# Interface edits in a minibinder against ClpS

The target is the adaptor protein ClpS core domain-containing protein from Armatimonadota.

Target sequence: MSQTVFEQQKDELSNAGRYMAVIHNNDHTPYDLVLLTVMAATECSVEEAEIETWEAHHYGKAPIHFDTQAECERVAQVVGAIGVQTTVCPEWND

Starting binder sequence: FNVGPMTLEFVRRARRRLRRILRNLVRQAQRAGDTVMARDFQDTLRDVARPLRILLRMVRAANGEPPSEADEAEDEDDDQ

A model of the two together, with the target as the first chain:
Amino acid sequence: MSQTVFEQQKDELSNAGRYMAVIHNNDHTPYDLVLLTVMAATECSVEEAEIETWEAHHYGKAPIHFDTQAECERVAQVVGAIGVQTTVCPEWND
Amino acid sequence: FNVGPMTLEFVRRARRRLRRILRNLVRQAQRAGDTVMARDFQDTLRDVARPLRILLRMVRAANGEPPSEADEAEDEDDDQ
């Protein structure tokens, strides 16, 4: 019933197939709140959070975190809690 | 996103709101029995305190404001 060995193998083989969390612009959430929340959720520098937040604001969306699926889902829950749509998808093609 | 001037009052409210959101996420995970997620949110709440305090100091200095005990205390907001 616990046949998950291949899942461990996939994680090691999928260095290029990691997930990303992507935030999406909206017209309701304060910009500075998004910046602070991205910084808190991803533990990045304020400088990096500014780049990512500006990208989402200017271009409509931006990846803010690259990690395992579980970590990206955690990030998505934190950022989503302030009303910012946050999606988790594979890094390589989408 | 709604872009406006980063006022000291706005940053204080944003920090208070973010901390409240994280505490609620911890409680929700605890009630669901998801101890791994609860610990992850607790670690996030603990780890963001210092960067947010430093940011508040930077914004306060840019606005020419003196140090603030409220900003350093990190208390729960009081809706009174």
């Amino acid at each position: 019933m616990s046949q998950t060995v291949f899942e461990q193998q996939k994680d090691e083989l999928s260095n290029a197939g990691r997930y990303m969390a992507v935030i999406h612009n909206n017209d309701h959430t304060p910009y500075d709140l998004v910046l602070l929340t991205v910084m808190a959720a991803t533990e990045c520098s304020v400088e990096e959070a500014e780049i990512e937040t500006w990208e989402a604001h200017h271009y409509g969306k931006a990846p803010i975190h690259f990690d395992t699926q579980a970590e990206c889902e955690r990030v998505a829950q934190v950022v989503g809690a302030i009303g910012v749509q946050t999606t988790v998808c594979p890094e390589w093609n989408d | 996103f709604n872009v406006g001037p980063m006022t000291l009052e706005f940053v204080r409210r944003a920090r208070r709101r973010l901390r409240r959101i994280l505490r609620n996420l911890v409680r929700q995970a605890q009630r669901a029995g998801d101890t791994v997620m609860a610990r992850d949110f607790q670690d996030t709440l603990r780890d963001v305190a210092r960067p947010l305090r430093i940011l508040l100091r930077m914004v306060r200095a840019a606005n020419g404001e003196p140090p603030s005990e409220a900003d350093e205390a990190e208390d729960e907001d009081d809706d009174q």

All structures and binding effects described here are computed predictions, and none has been measured.

## The binder helices and N-terminus

Trial 1 makes I21M+V48E in the starting design, the first parent, and the predicted effect is neutral. In binder helix 1, I21 only grazes target A81 and I82, whereas methionine packs against target V78 and A81. In helix 2, glutamate gives up the contact of V48 with target A40. A gain and a loss may cancel, or both may matter little. The parent is kept.

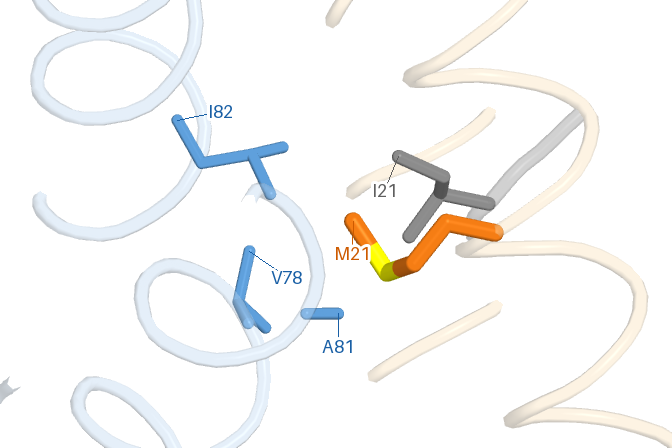
I21M beside target V78, A81 and I82, with the old side chain in gray, the new one in orange and target residues in blue. These views use one predicted model apiece and draw its polar contacts as dashes; the text counts only contacts that most of the models share.

In trial 2, L22H+L55I is predicted to destabilize the complex. The parent's L22 rests on target V78 and its L55 on target L36, but the variant cannot be placed reliably. A polar histidine and a β-branched isoleucine may each fit these nonpolar surfaces less well than leucine.

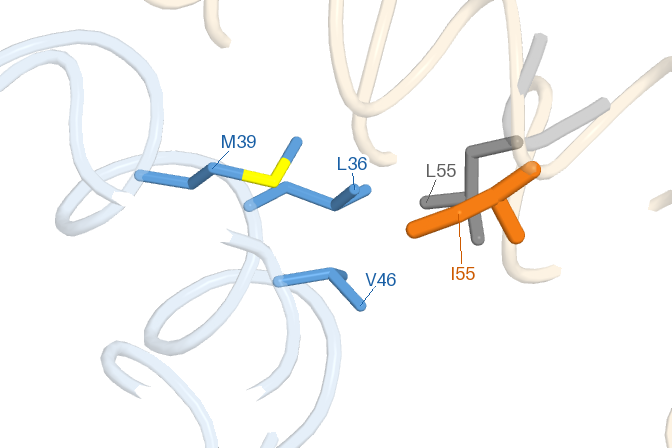
L55I near target L36, M39 and V46, with the variant overlaid on the parent's pose.

Trial 3, F1N+V48D, has a negative predicted effect and leaves the binding mode uncertain. The parent's F1 fills a pocket lined by target H24, N25, N26, Y31, V34, T53, A56, H57 and V84, and its backbone hydrogen-bonds to N25, N26 and H57. A small, polar asparagine would fill this space poorly. Since an acid at binder position 48 is tolerated in trial 1, F1N is the likelier cause.

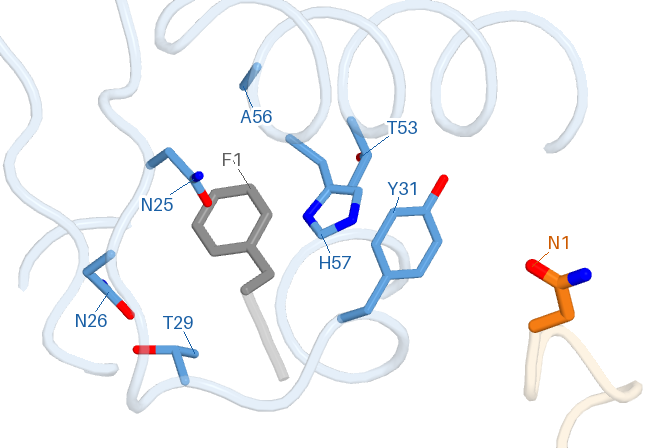
F1N among target N25, N26, Y31 and H57, superposed on the parent's pose.

For F1L+D47F, trial 4, the predicted effect is negative, and no dependable pose emerges. Leucine keeps binder position 1 hydrophobic but lacks the broad aromatic ring. D47F replaces an acid close to target E43 with a bulky nonpolar group. Either edit could be responsible.

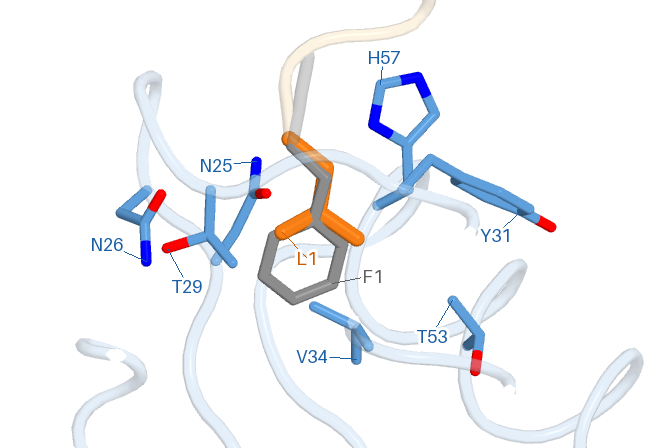
F1L among target N25, Y31, V34, T53 and H57.

Trial 5 introduces M37D+F41E, which is predicted to destabilize the complex. In the parent, M37 has no consistent partner, while F41 lies against target R74, Q77 and V78. The variant's contacts are unresolved. Although acids might attract R74, that apparently does not compensate for the lost nonpolar side chains.

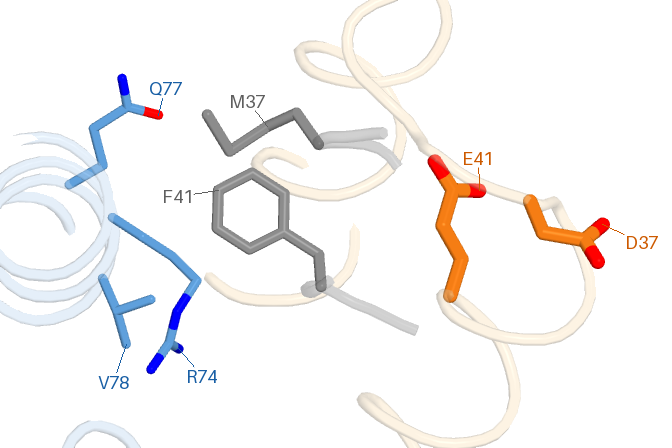
M37D and F41E near target R74, Q77 and V78, overlaid on the parent's pose.

## Helix 2 opposite target E43

Q30R+D47N, trial 6, leaves predicted stability about unchanged. Binder position 30 makes no lasting target contact with either side chain. N47 removes a like-charge pairing with target E43 and instead packs against it and forms a hydrogen bond. This looks favorable locally, but the pair does not displace the parent.

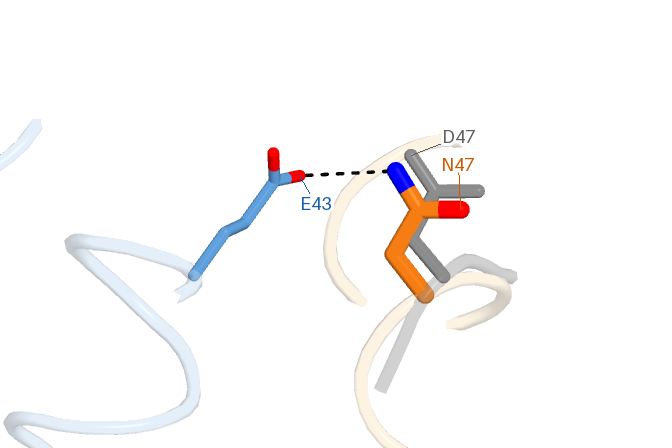
D47N beside target E43.

Trial 7 tests M37Q+D47S, and the predicted effect is again neutral. Binder Q37 just reaches target Q77, and S47 hydrogen-bonds to target E43. With trial 6, this suggests that relieving the repulsion at E43 is not enough to improve this parent.

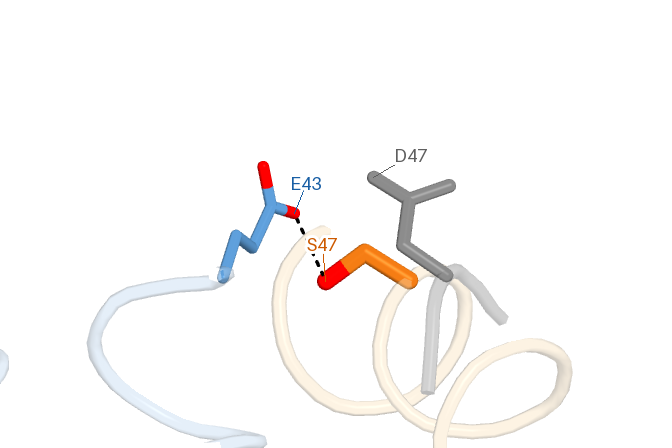
D47S beside target E43.

## The N-terminal pocket and the hydrophobic face

In trial 8, F1N+F41D is predicted to destabilize the complex, and the variant has no reliable placement. The edits remove two binder rings, one from the pocket and one from target R74, Q77 and V78. Short polar side chains probably cannot replace that packing.

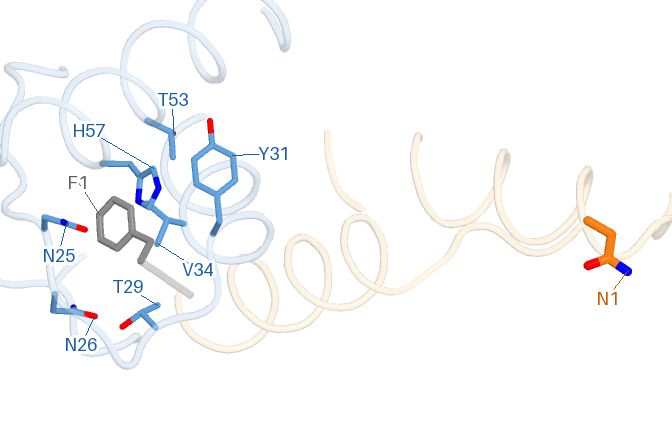
F1N among target N25, Y31, V34 and H57, laid onto the parent's pose.

The predicted effect of trial 9, F1Y+L25V, is negative. The new contacts are uncertain, but tyrosine adds a hydroxyl that the pocket may not accommodate. Valine also shortens a binder side chain that touches target V78, and it is less suited to a helix.

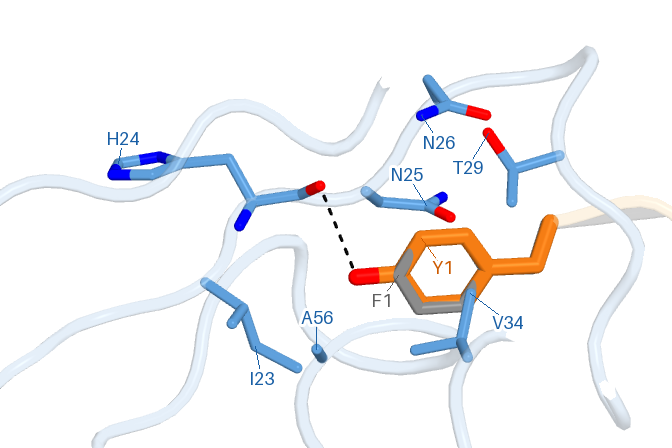
F1Y among target I23, H24, N25, V34 and A56.

Trial 10, F1Y+N2I, is also predicted to destabilize the complex, with no trustworthy pose. The parent's N2 forms backbone hydrogen bonds with target T29 and Y31, which isoleucine could in principle keep. A second loss involving F1Y casts suspicion on the tyrosine, though neither trial isolates it.

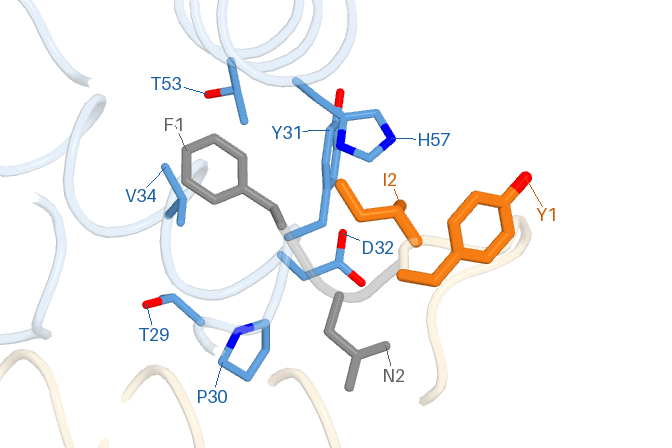
F1Y and N2I near target T29, P30, Y31 and H57, superposed on the parent's pose.

Trial 11 combines L18N+D47N, with a negative predicted effect and an unresolved binding mode. The parent's L18 sits against target L36 and T37. Because D47N is tolerated in trial 6, the likely cause is the polar amide that L18N brings to this largely hydrophobic contact.

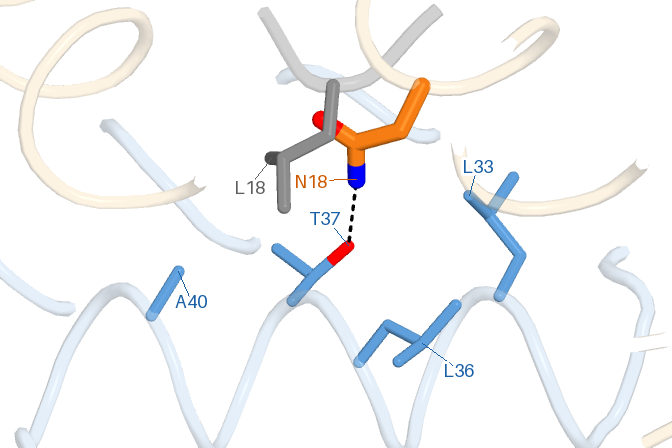
L18N near target L33, L36, T37 and A40.

## Contacts around target A40, R74 and the pocket

In trial 12, D40G+D47N is predicted to stabilize the complex strongly. Binder D40 packs against target R74, which glycine hardly reaches. N47 hydrogen-bonds to target E43 and packs against it and target A40. Binder T44 gains contacts with target A40, A41 and V78, while binder F10 loses target D32 and binder V48 loses its packing on A40.

Given the neutral result of trial 6, D40G or the combination probably matters. Removing the side chain may let helix 2 settle more closely, and losing two acids may suit a surface that carries acids of its own. This variant becomes the parent.

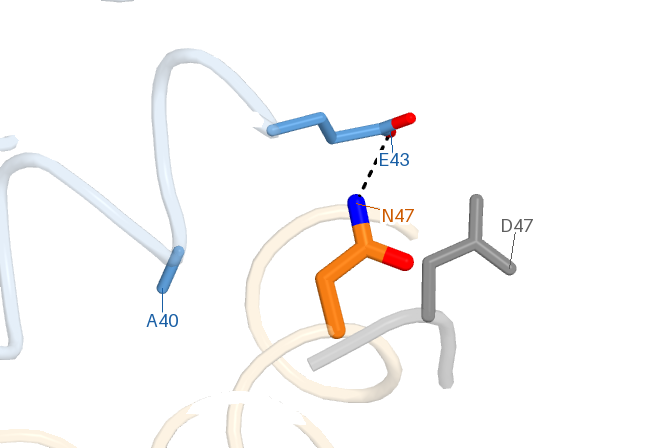
D47N beside target A40 and E43.

Trial 13 applies F1W+F41S to the new parent, and the predicted effect is strongly negative. Tryptophan stays in the pocket, retains the backbone hydrogen bonds and adds one to the backbone of target T53. However, binder V3 loses target Y31 and H57, and binder M6 shifts from target D32 to P30, suggesting that the larger ring displaces the loop. Binder S41 keeps only a marginal contact with target R74. Either change could account for the loss.

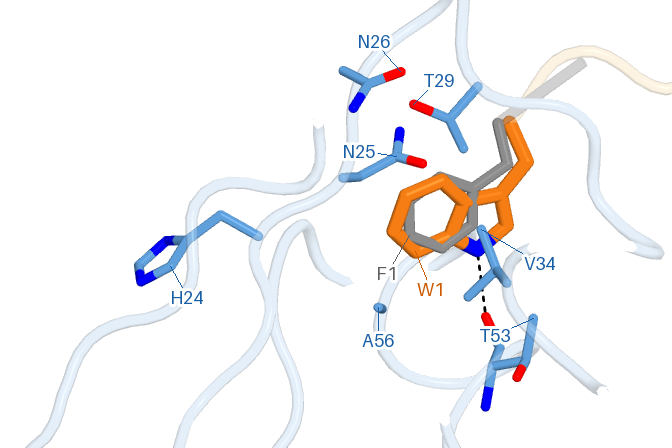
F1W among target H24, N25, V34, T53 and A56.

V11I+V48A, trial 14, is predicted to destabilize the complex. Binder position 11 loses a faint contact with target D32, and A48, like valine, only skims target L36 and A40. Nearby, binder T44 loses target A41 and binder N47 loses target A40. These small shifts do not clearly explain the outcome.

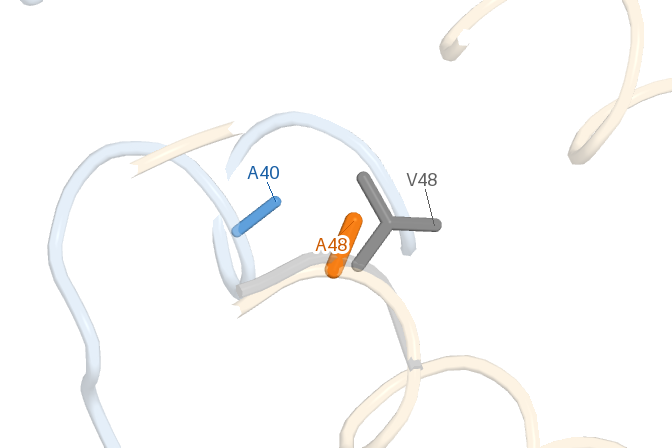
V48A beside target A40.

Trial 15, L25S+M37W, has a large negative predicted effect, and the variant cannot be positioned with confidence. In this parent, L25 covers target V78 and A81, and M37 leans on target R74. Serine would give up hydrophobic packing, while tryptophan may crowd the same region.

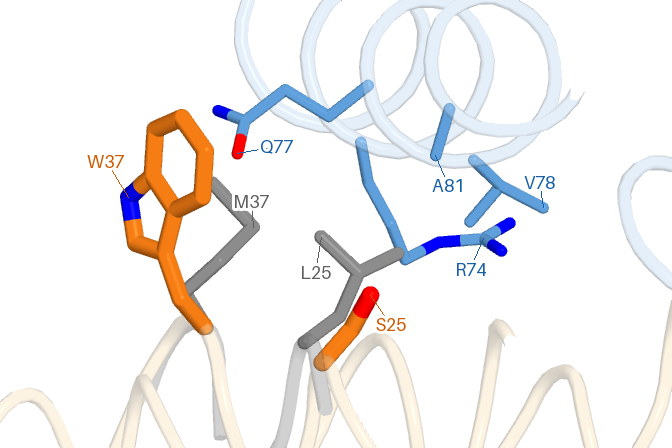
L25S and M37W near target R74, Q77, V78 and A81, overlaid on the parent's pose.

## The target's acidic residues D32, E43 and E71

For trial 16, D43R+N47Y, the predicted effect is positive. Binder D43 has no regular partner, whereas arginine forms salt bridges with target E43 and E71, despite lying near target R74. Y47 keeps the packing on target A40 and E43 but loses the hydrogen bond. Elsewhere, binder F10 gains packing while A14, I21 and T44 lose some. Better charge complementarity is a plausible reason for the gain, and both edits enter the parent.

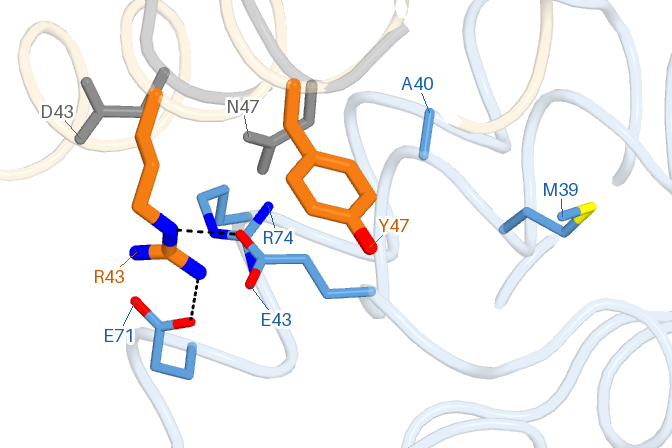
D43R and N47Y near target M39, A40, E43, E71 and R74.

Trial 17 makes F10S+L52A and is predicted to stabilize the complex. Binder F10 packs against target P30, D32 and L33; serine instead hydrogen-bonds to D32, and may suit that carboxylate better than a ring does. A52 retains little of leucine's contact with target L36. Binder A14, I21 and L25 gain packing on target L33, I82 and A81, respectively, so the smaller side chains may let helix 1 reseat. Binder R43 loses its salt bridge to target E43, and binder V48 its packing on target A40. Both edits are carried forward.

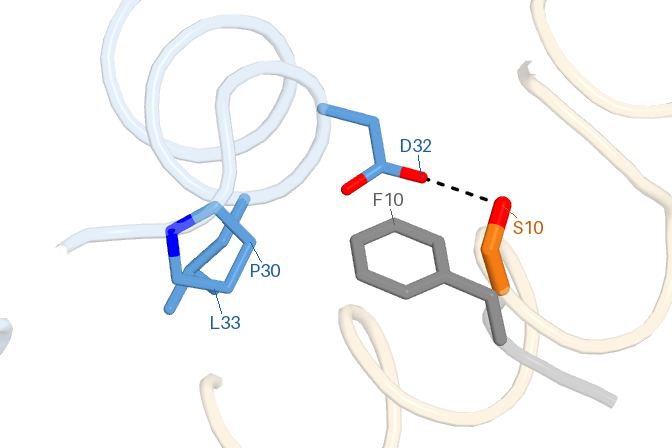
F10S beside target P30, D32 and L33.

In trial 18, V11I+Y47N makes no appreciable difference to predicted stability. Binder I11, like valine, just brushes target D32. N47 keeps the packing on target A40 and E43 and restores the hydrogen bond to E43, while binder T44 regains target A41. The result hints that D43R matters more than N47Y in trial 16, and V48A more than V11I in trial 14. The parent stays.

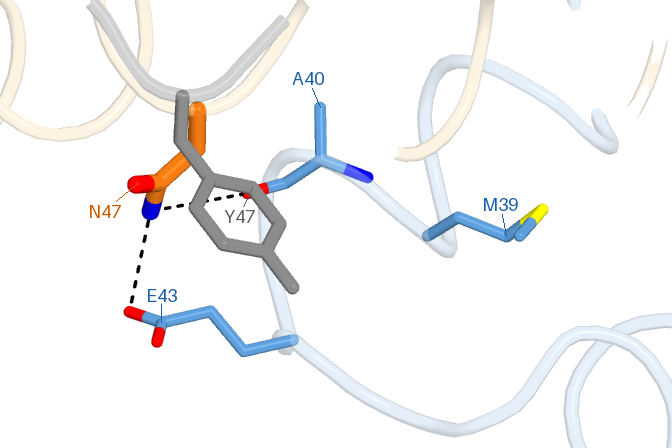
Y47N near target M39, A40 and E43.

## The whole interface

The best design is the trial 17 variant, which carries F10S+D40G+D43R+D47Y+L52A relative to the start. It is predicted to form a much more stable complex, with a confidently modelled interface.

Final binder sequence: FNVGPMTLESVRRARRRLRRILRNLVRQAQRAGDTVMARGFQRTLRYVARPARILLRMVRAANGEPPSEADEAEDEDDDQ

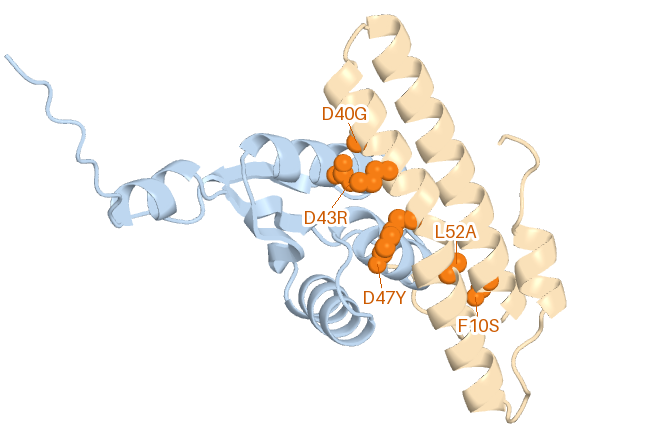
The final complex, with the target in pale blue, the binder in pale orange and side chains that differ from the start as orange spheres.

The predictions favor phenylalanine at binder position 1, filling the pocket while the backbone of the first two residues hydrogen-bonds to the target. They also favor leucines at binder positions 18, 22 and 25 and phenylalanine at 41, covering the surface from target L36 and T37 to R74, V78 and A81, with binder L55 against target L35, L36 and M39. Every variant that replaces one of these residues fares worse, although each carries two edits.

Around this core, the favored binder has a small hydrogen-bond donor at position 10 facing target D32, small residues at 40 and 52, arginine at 43 reaching target E71, and an uncharged asparagine or tyrosine at 47 beside target E43. The predictions argue against smaller, larger or more polar replacements for F1, polar side chains on the hydrophobic face, and keeping the cluster of acids at binder positions 40, 43 and 47.